Interviewer: What surface of the target does the binder cover?

Designer: A patch of loops, short helical stretches and a little strand on a lipid/polyisoprenoid-binding YceI-like domain-containing protein from Burkholderiales. The binder is a nanobody. All structures and effects on binding here come from computer models, not measurements.

Interviewer: The target sequence is: MKTAAFFIAALSLCGLAQAEPATYTIEPTHTFVTYEISHFGTSTNRGRFDKKEGTVQLDKAAKTGKVEISFDIASVNTGVPGMNKHLQGDDFFSSDKFPTAKFVGDKFSFNGDKVSEVQGQLTLKDKTAPVTLKATNFNCYQSPMLKREVCGGDFEAVIDRTQWGIDYGLAYGFPKNVKLIIQVEAIKQ

The starting nanobody is: QVQLVESGGGLVQPGGSLRLSCAASGFIFRDHIMSWVRQAPGEGFEWVSSIFKGGYTFDGDSAKGRFTTSRDDAKNTLYLQMSNLQPEDTGVYYCATGEDDFWYGGKESWGQGTQVTVSS

Numbering runs sequentially along each chain, with no antibody scheme. How do the two meet?

Designer: The nanobody's CDR2 loop lies against target Phe40 and Gly41. CDR1, CDR3 and several framework residues surround the target's stretch from Asp167 to Lys176, and CDR3 also reaches target Met83 and His86. Substitutions are always in the nanobody, each made on the running best.

Interviewer: What happens with lysine in place of Ser35, serine in place of Gly106 and aspartate in place of Glu108?

Designer: That mutant ranks far worse than the start. The original residues hydrogen-bond to target Ala171, Tyr168 and Gly169, respectively. The mutant has no reliable placement on the target, and no single substitution can be blamed.

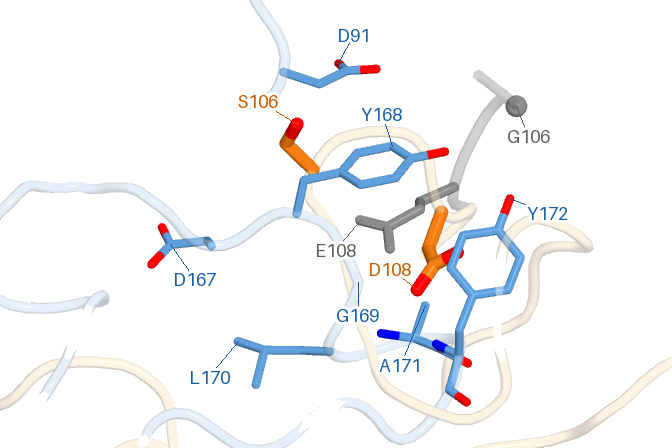
Aspartate 108 and serine 106 overlaid on the earlier pose near target Tyr168 and Gly169, with old side chains gray, new ones orange and target residues blue. The close-ups each come from a single predicted structure, whose polar contacts are dashed; the text goes by what most predictions agree on, which may be fewer bonds.

Interviewer: And threonine in place of Ala96?

Designer: It is expected to hurt badly. Ala96, at the base of CDR3, rests against target Ala171. A branched side chain may crowd that spot, though the model finds no dependable pose to inspect.

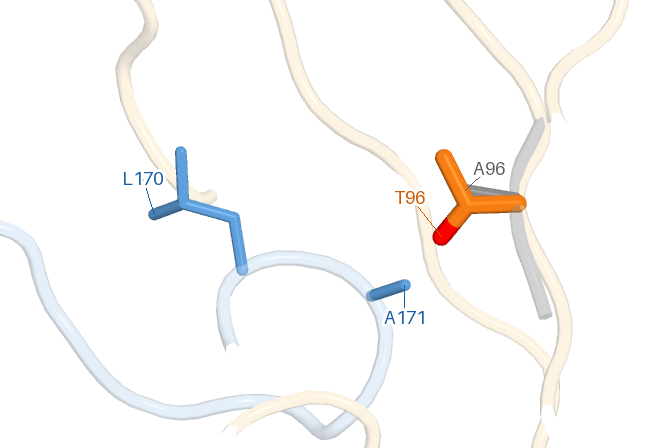
Threonine in place of Ala96, overlaid on the earlier pose beside target Leu170 and Ala171.

Interviewer: Alanine in place of Ser50?

Designer: Predicted binding is much weaker. This CDR2 serine only grazes target Tyr172 and Gly173, so its contacts don't explain why losing a hydroxyl leaves the docking uncertain.

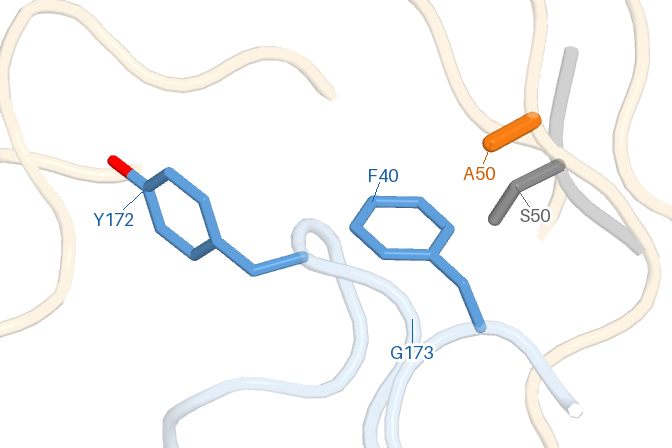
Alanine in place of Ser50, near target Phe40, Tyr172 and Gly173.

Interviewer: What about phenylalanine in place of Tyr104?

Designer: It ranks far worse. Tyr104, in CDR3, lies against target Gly82. The ring survives, yet the complex becomes uncertain. The hydroxyl may matter, but no hydrogen bond to the target accounts for it.

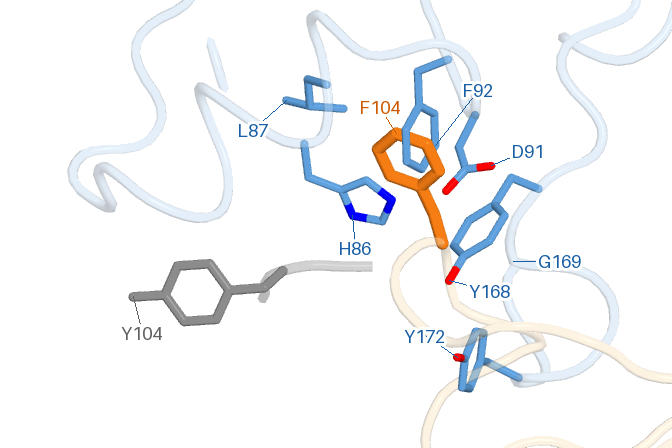
Phenylalanine in place of Tyr104, overlaid on the earlier pose near target His86, Phe92 and Tyr168.

Interviewer: Take tyrosine in place of Phe52, methionine in place of Ala96 and tyrosine in place of Trp103.

Designer: Together they are predicted to weaken binding greatly. The old side chains touch target Phe40, Ala171 and Met83, respectively, and no credible arrangement replaces those contacts. Methionine fits the idea of crowding at 96 without proving it.

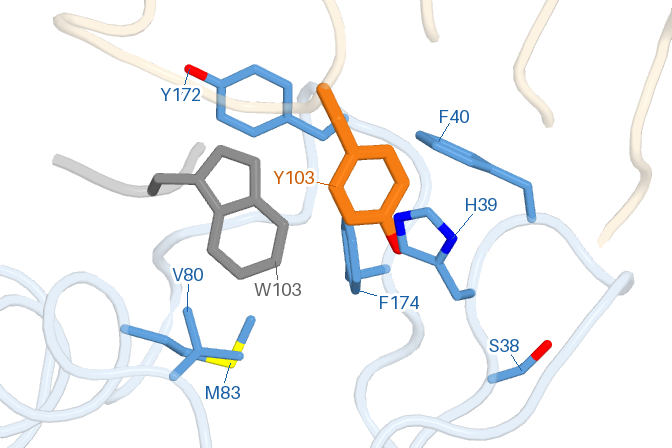
Tyrosine in place of Trp103, overlaid on the earlier pose near target His39, Met83 and Phe174.

Interviewer: How about threonine in place of Phe52, leucine in place of Tyr104 and aspartate in place of Glu108?

Designer: This mutant ranks much worse, with no settled pose. It removes rings from beside target Phe40 and Gly82 and shortens the acid that reaches target Gly169. Any of these could be responsible.

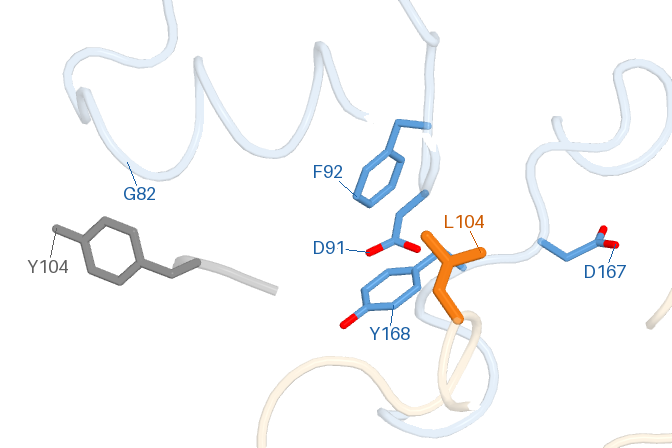
Leucine in place of Tyr104, overlaid on the earlier pose near target Gly82, Phe92 and Tyr168.

Interviewer: Leucine in place of Ile33?

Designer: That ranks better and becomes the running best. In CDR1, isoleucine only brushes target Phe40, whereas leucine packs against both Phe40 and Tyr172. The two are equal in size, but leucine branches farther from the backbone, which probably puts its methyl groups within reach of both rings.

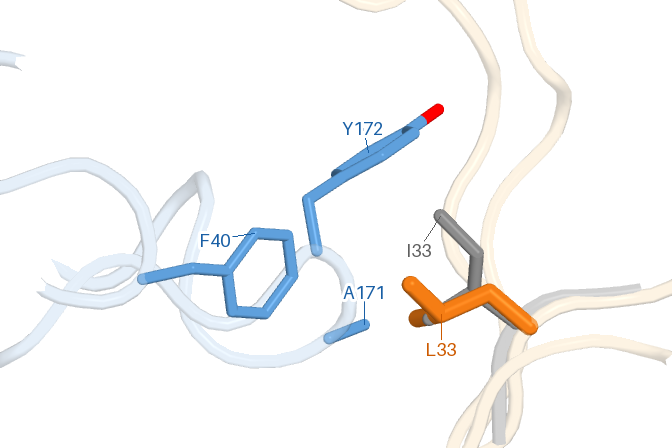
Leucine in place of Ile33, with target Phe40, Ala171 and Tyr172.

Interviewer: With Leu33 kept, what of phenylalanine in place of Tyr104, aspartate in place of Gly105 and glutamine in place of Glu108?

Designer: They are expected to hurt considerably, and the placement is unreliable. Gly105 skims target His86 and Tyr168, while Glu108 here hydrogen-bonds to the backbone of target Gly169 and Ala171. Phenylalanine at 104 already fares poorly alone, so we learn little about the other two.

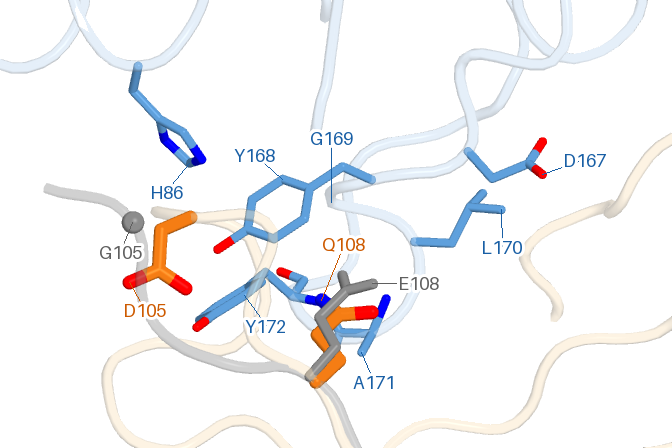
Glutamine 108 and aspartate 105 overlaid on the earlier pose near target His86, Tyr168 and Gly169.

Interviewer: And valine in place of Trp103, valine in place of Gly106 and tryptophan in place of Glu108?

Designer: The mutant ranks far below the running best. It drops the large ring on target Met83 and adds bulk at two positions that hydrogen-bond to the target's Tyr168 to Tyr172 segment. Without a trustworthy pose, the effects can't be separated.

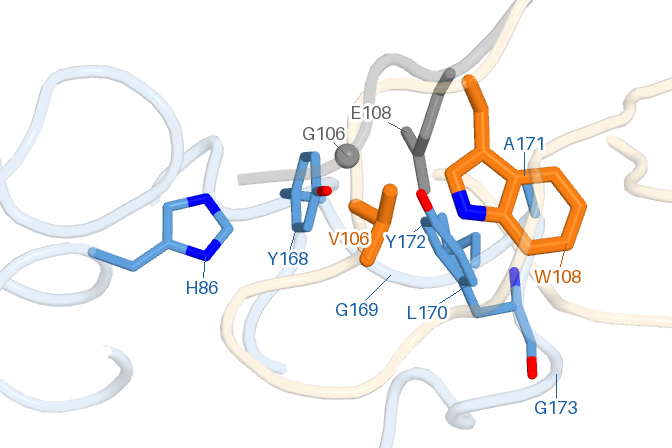
Tryptophan 108 and valine 106 overlaid on the earlier pose along target Tyr168 to Tyr172.

Interviewer: What does alanine in place of Gly106 do?

Designer: It is predicted to weaken binding sharply. The glycine's backbone hydrogen-bonds to target Tyr168 and Tyr172, and one added methyl leaves the docking in doubt. Glycine can adopt backbone angles that strain other residues, and CDR3 may need that freedom here.

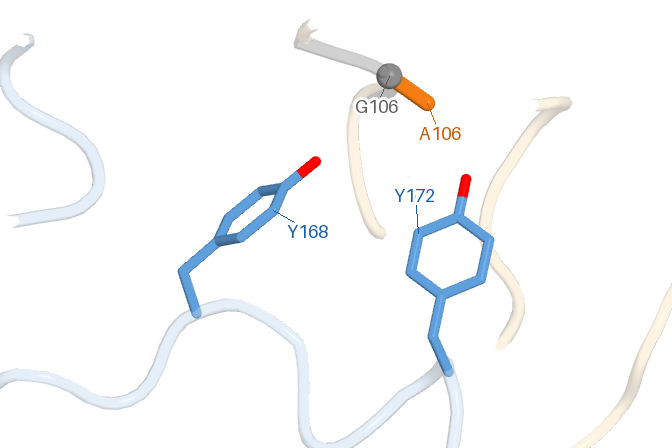
Alanine in place of Gly106, beside target Tyr168 and Tyr172.

Interviewer: Tryptophan in place of Phe102?

Designer: A far worse ranking follows. This CDR3 phenylalanine nestles among target Met83, Tyr168, Tyr172 and Phe174, with a backbone hydrogen bond to target His86. Tryptophan yields no convincing pose, perhaps because its double ring is too large for that hollow.

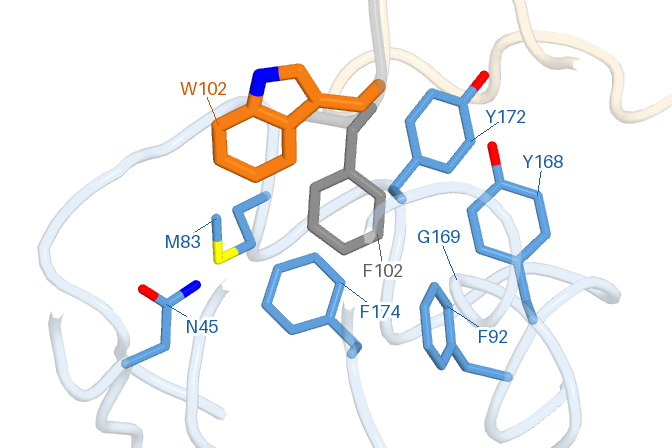
Tryptophan in place of Phe102, among target Met83, Phe92, Tyr168, Tyr172 and Phe174.

Interviewer: Arginine in place of Gly98?

Designer: It is expected to hurt a great deal. Gly98, in CDR3, makes only glancing contact with target Ala171 and Tyr172. A long, charged side chain plausibly suits that largely nonpolar spot poorly, although the mutant's position is too uncertain to tell.

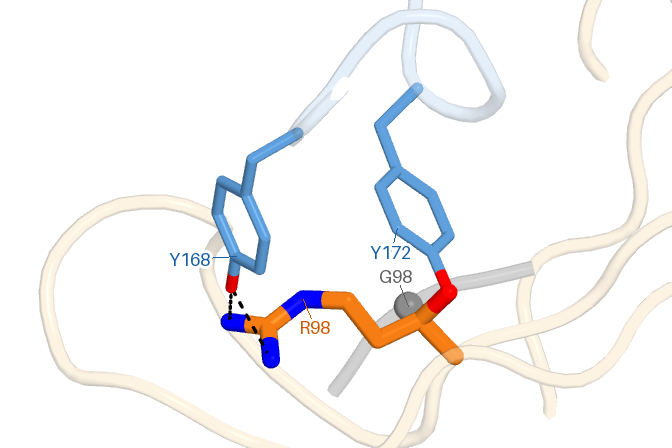
Arginine in place of Gly98, near target Tyr168 and Tyr172.

Interviewer: Consider threonine in place of Ile28, valine in place of Gly98 and glutamate in place of Trp103.

Designer: These are predicted to strengthen binding, and all three join the running best. Val98 packs against target Ala171 and Tyr172, suggesting room for a compact hydrophobic group. Position 103 trades packing on target Met83 for a backbone hydrogen bond to target His86. Position 28, in CDR1, has no lasting target contact either way.

Elsewhere, binder Trp110 shifts from target Leu170 to Ala171, binder Phe45 leaves target Leu170, and binder Glu108 leaves target Tyr172. The credit belongs to the set, since none is isolated.

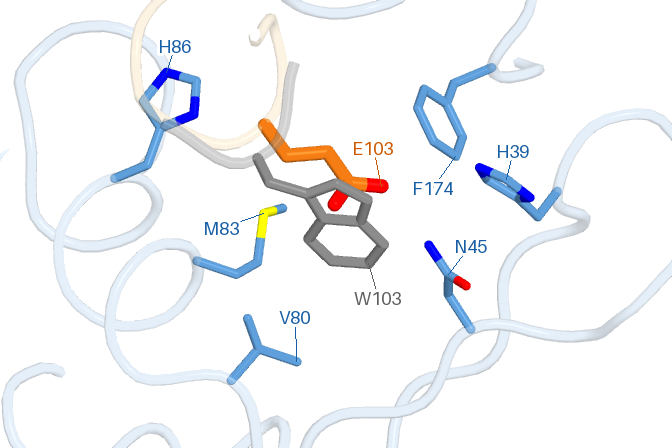
Glutamate in place of Trp103, near target His39, Met83 and His86.

Interviewer: On that background, phenylalanine in place of Gly106?

Designer: It ranks far worse. The ring does reach target Met83, His86, Phe92, Tyr168, Gly169, Tyr172 and Phe174, and binder Glu108 gains hydrogen bonds to target Leu170 and Ala171. But the glycine's backbone bond to Tyr168 disappears, and binder Phe58, Ala96 and Tyr104 lose target Gly41, Ala171 and Val80, respectively. As with alanine, the loop's shape may be disturbed, and extra contacts don't compensate.

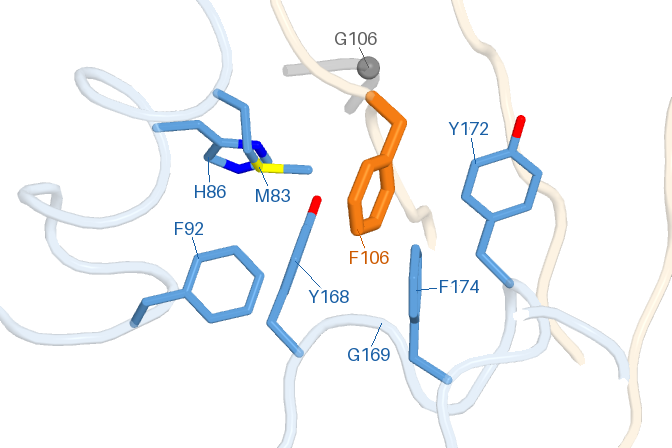
Phenylalanine in place of Gly106, with the old binder laid onto the new pose, among target His86, Phe92, Tyr168 and Tyr172.

Interviewer: Tyrosine in place of Phe58?

Designer: This one is expected to help, and it becomes the running best. The CDR2 ring stays against target Phe40 and Gly41 and gains a hydrogen bond to the Gly41 backbone. Tyrosine's hydroxyl likely supplies that bond, which seems to outweigh binder Trp110 losing contact with target Ala171.

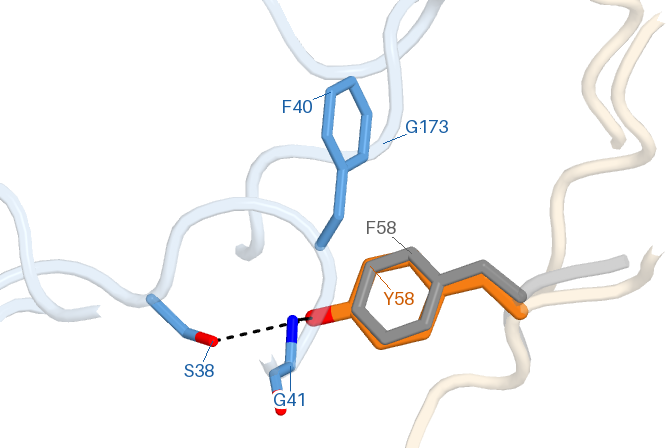
Tyrosine in place of Phe58, beside target Phe40 and Gly41.

Interviewer: With Tyr58 retained, lysine in place of Glu108?

Designer: Binding is predicted to weaken severely. Glu108 lies against target Tyr168 and Ala171 and hydrogen-bonds to the backbone of target Gly169. Lysine's side chain cannot accept a hydrogen bond, and no firm pose emerges. Mutants containing aspartate, glutamine or tryptophan here also rank worse, so both reach and charge may matter, though those carry other substitutions.

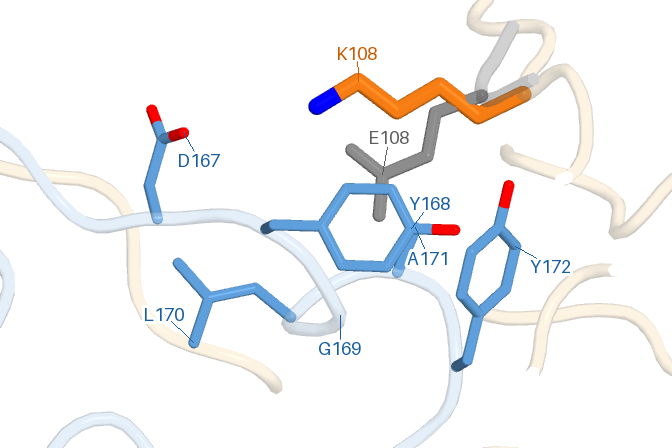
Lysine in place of Glu108, near target Tyr168, Gly169 and Ala171.

Interviewer: What about tyrosine in place of Leu33, arginine in place of Ser35 and histidine in place of Gly106?

Designer: That combination ranks much worse and can't be placed with confidence. All three enlarge residues already fitted against the target, at Phe40 and Tyr172, Ala171, and Tyr168, respectively. Losing Gly106 might be enough by itself.

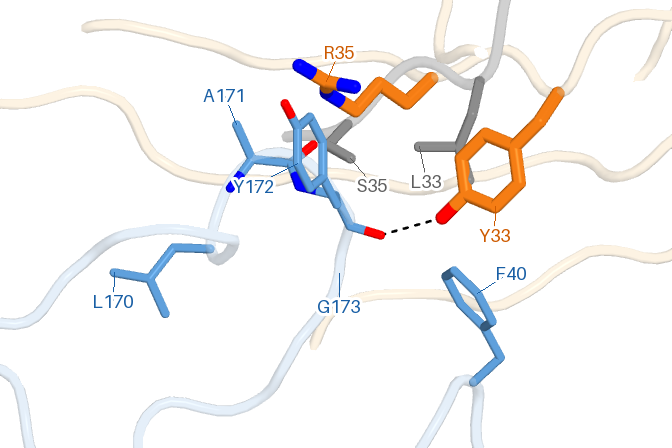
Arginine 35 and tyrosine 33, near target Phe40, Ala171 and Tyr172.

Interviewer: And isoleucine in place of Ser35?

Designer: It is expected to hurt markedly, leaving no dependable pose. Ser35, in CDR1, touches target Ala171 and hydrogen-bonds to its backbone. Isoleucine lacks the hydroxyl and is bulkier, as are the lysine and arginine seen earlier, so a small polar residue probably fits best.

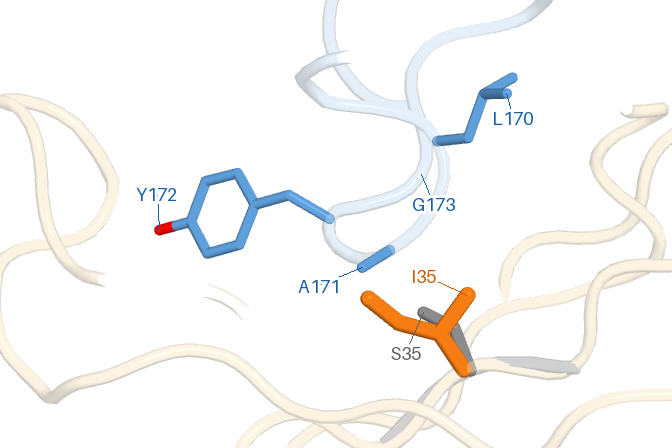
Isoleucine in place of Ser35, overlaid on the earlier pose near target Leu170, Ala171 and Tyr172.

Interviewer: Which design is best overall?

Designer: The one with Thr28, Leu33, Tyr58, Val98 and Glu103. It ranks far better than the start, and its interface is predicted with confidence. In this model, binder Glu103 hydrogen-bonds to target His39, binder Tyr104 rests on target Met83, and binder Phe102 no longer shows a steady contact, so the details of that loop deserve caution.

Its sequence is: QVQLVESGGGLVQPGGSLRLSCAASGFTFRDHLMSWVRQAPGEGFEWVSSIFKGGYTYDGDSAKGRFTTSRDDAKNTLYLQMSNLQPEDTGVYYCATVEDDFEYGGKESWGQGTQVTVSS

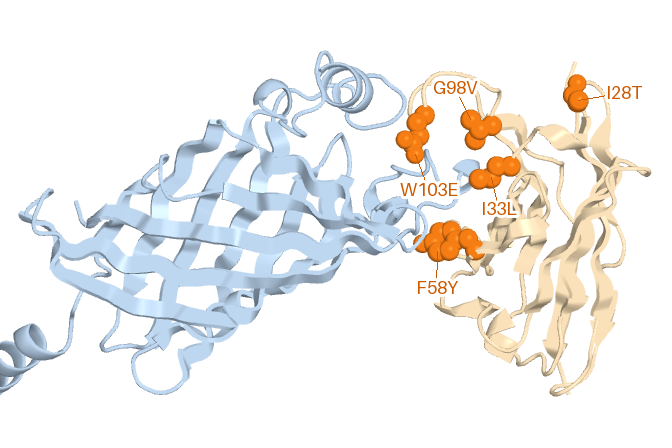
The final complex, with the target pale blue, the binder pale orange and side chains that differ from the start as orange spheres.

Interviewer: So what does this target want from a binder?

Designer: The predictions favor close, mostly hydrophobic packing around target Phe40 and Tyr168 to Tyr172, with hydrogen bonds to the target's backbone. On the binder, that means leucine at 33 against the two rings, phenylalanine at 52, and framework Val37 and Trp47 over target Leu170. Around target Ala171, they favor small residues: serine at 35, alanine at 96 and probably valine at 98. Tyrosine at 58 and glutamate at 108 bond to target Gly41 and Gly169, while 106 is best left as glycine.

They also favor keeping Ser50, Phe102 and Tyr104, where even conservative substitutions rank far worse. Avoid added bulk at 35, 96 and 106, arginine at 98 and lysine at 108.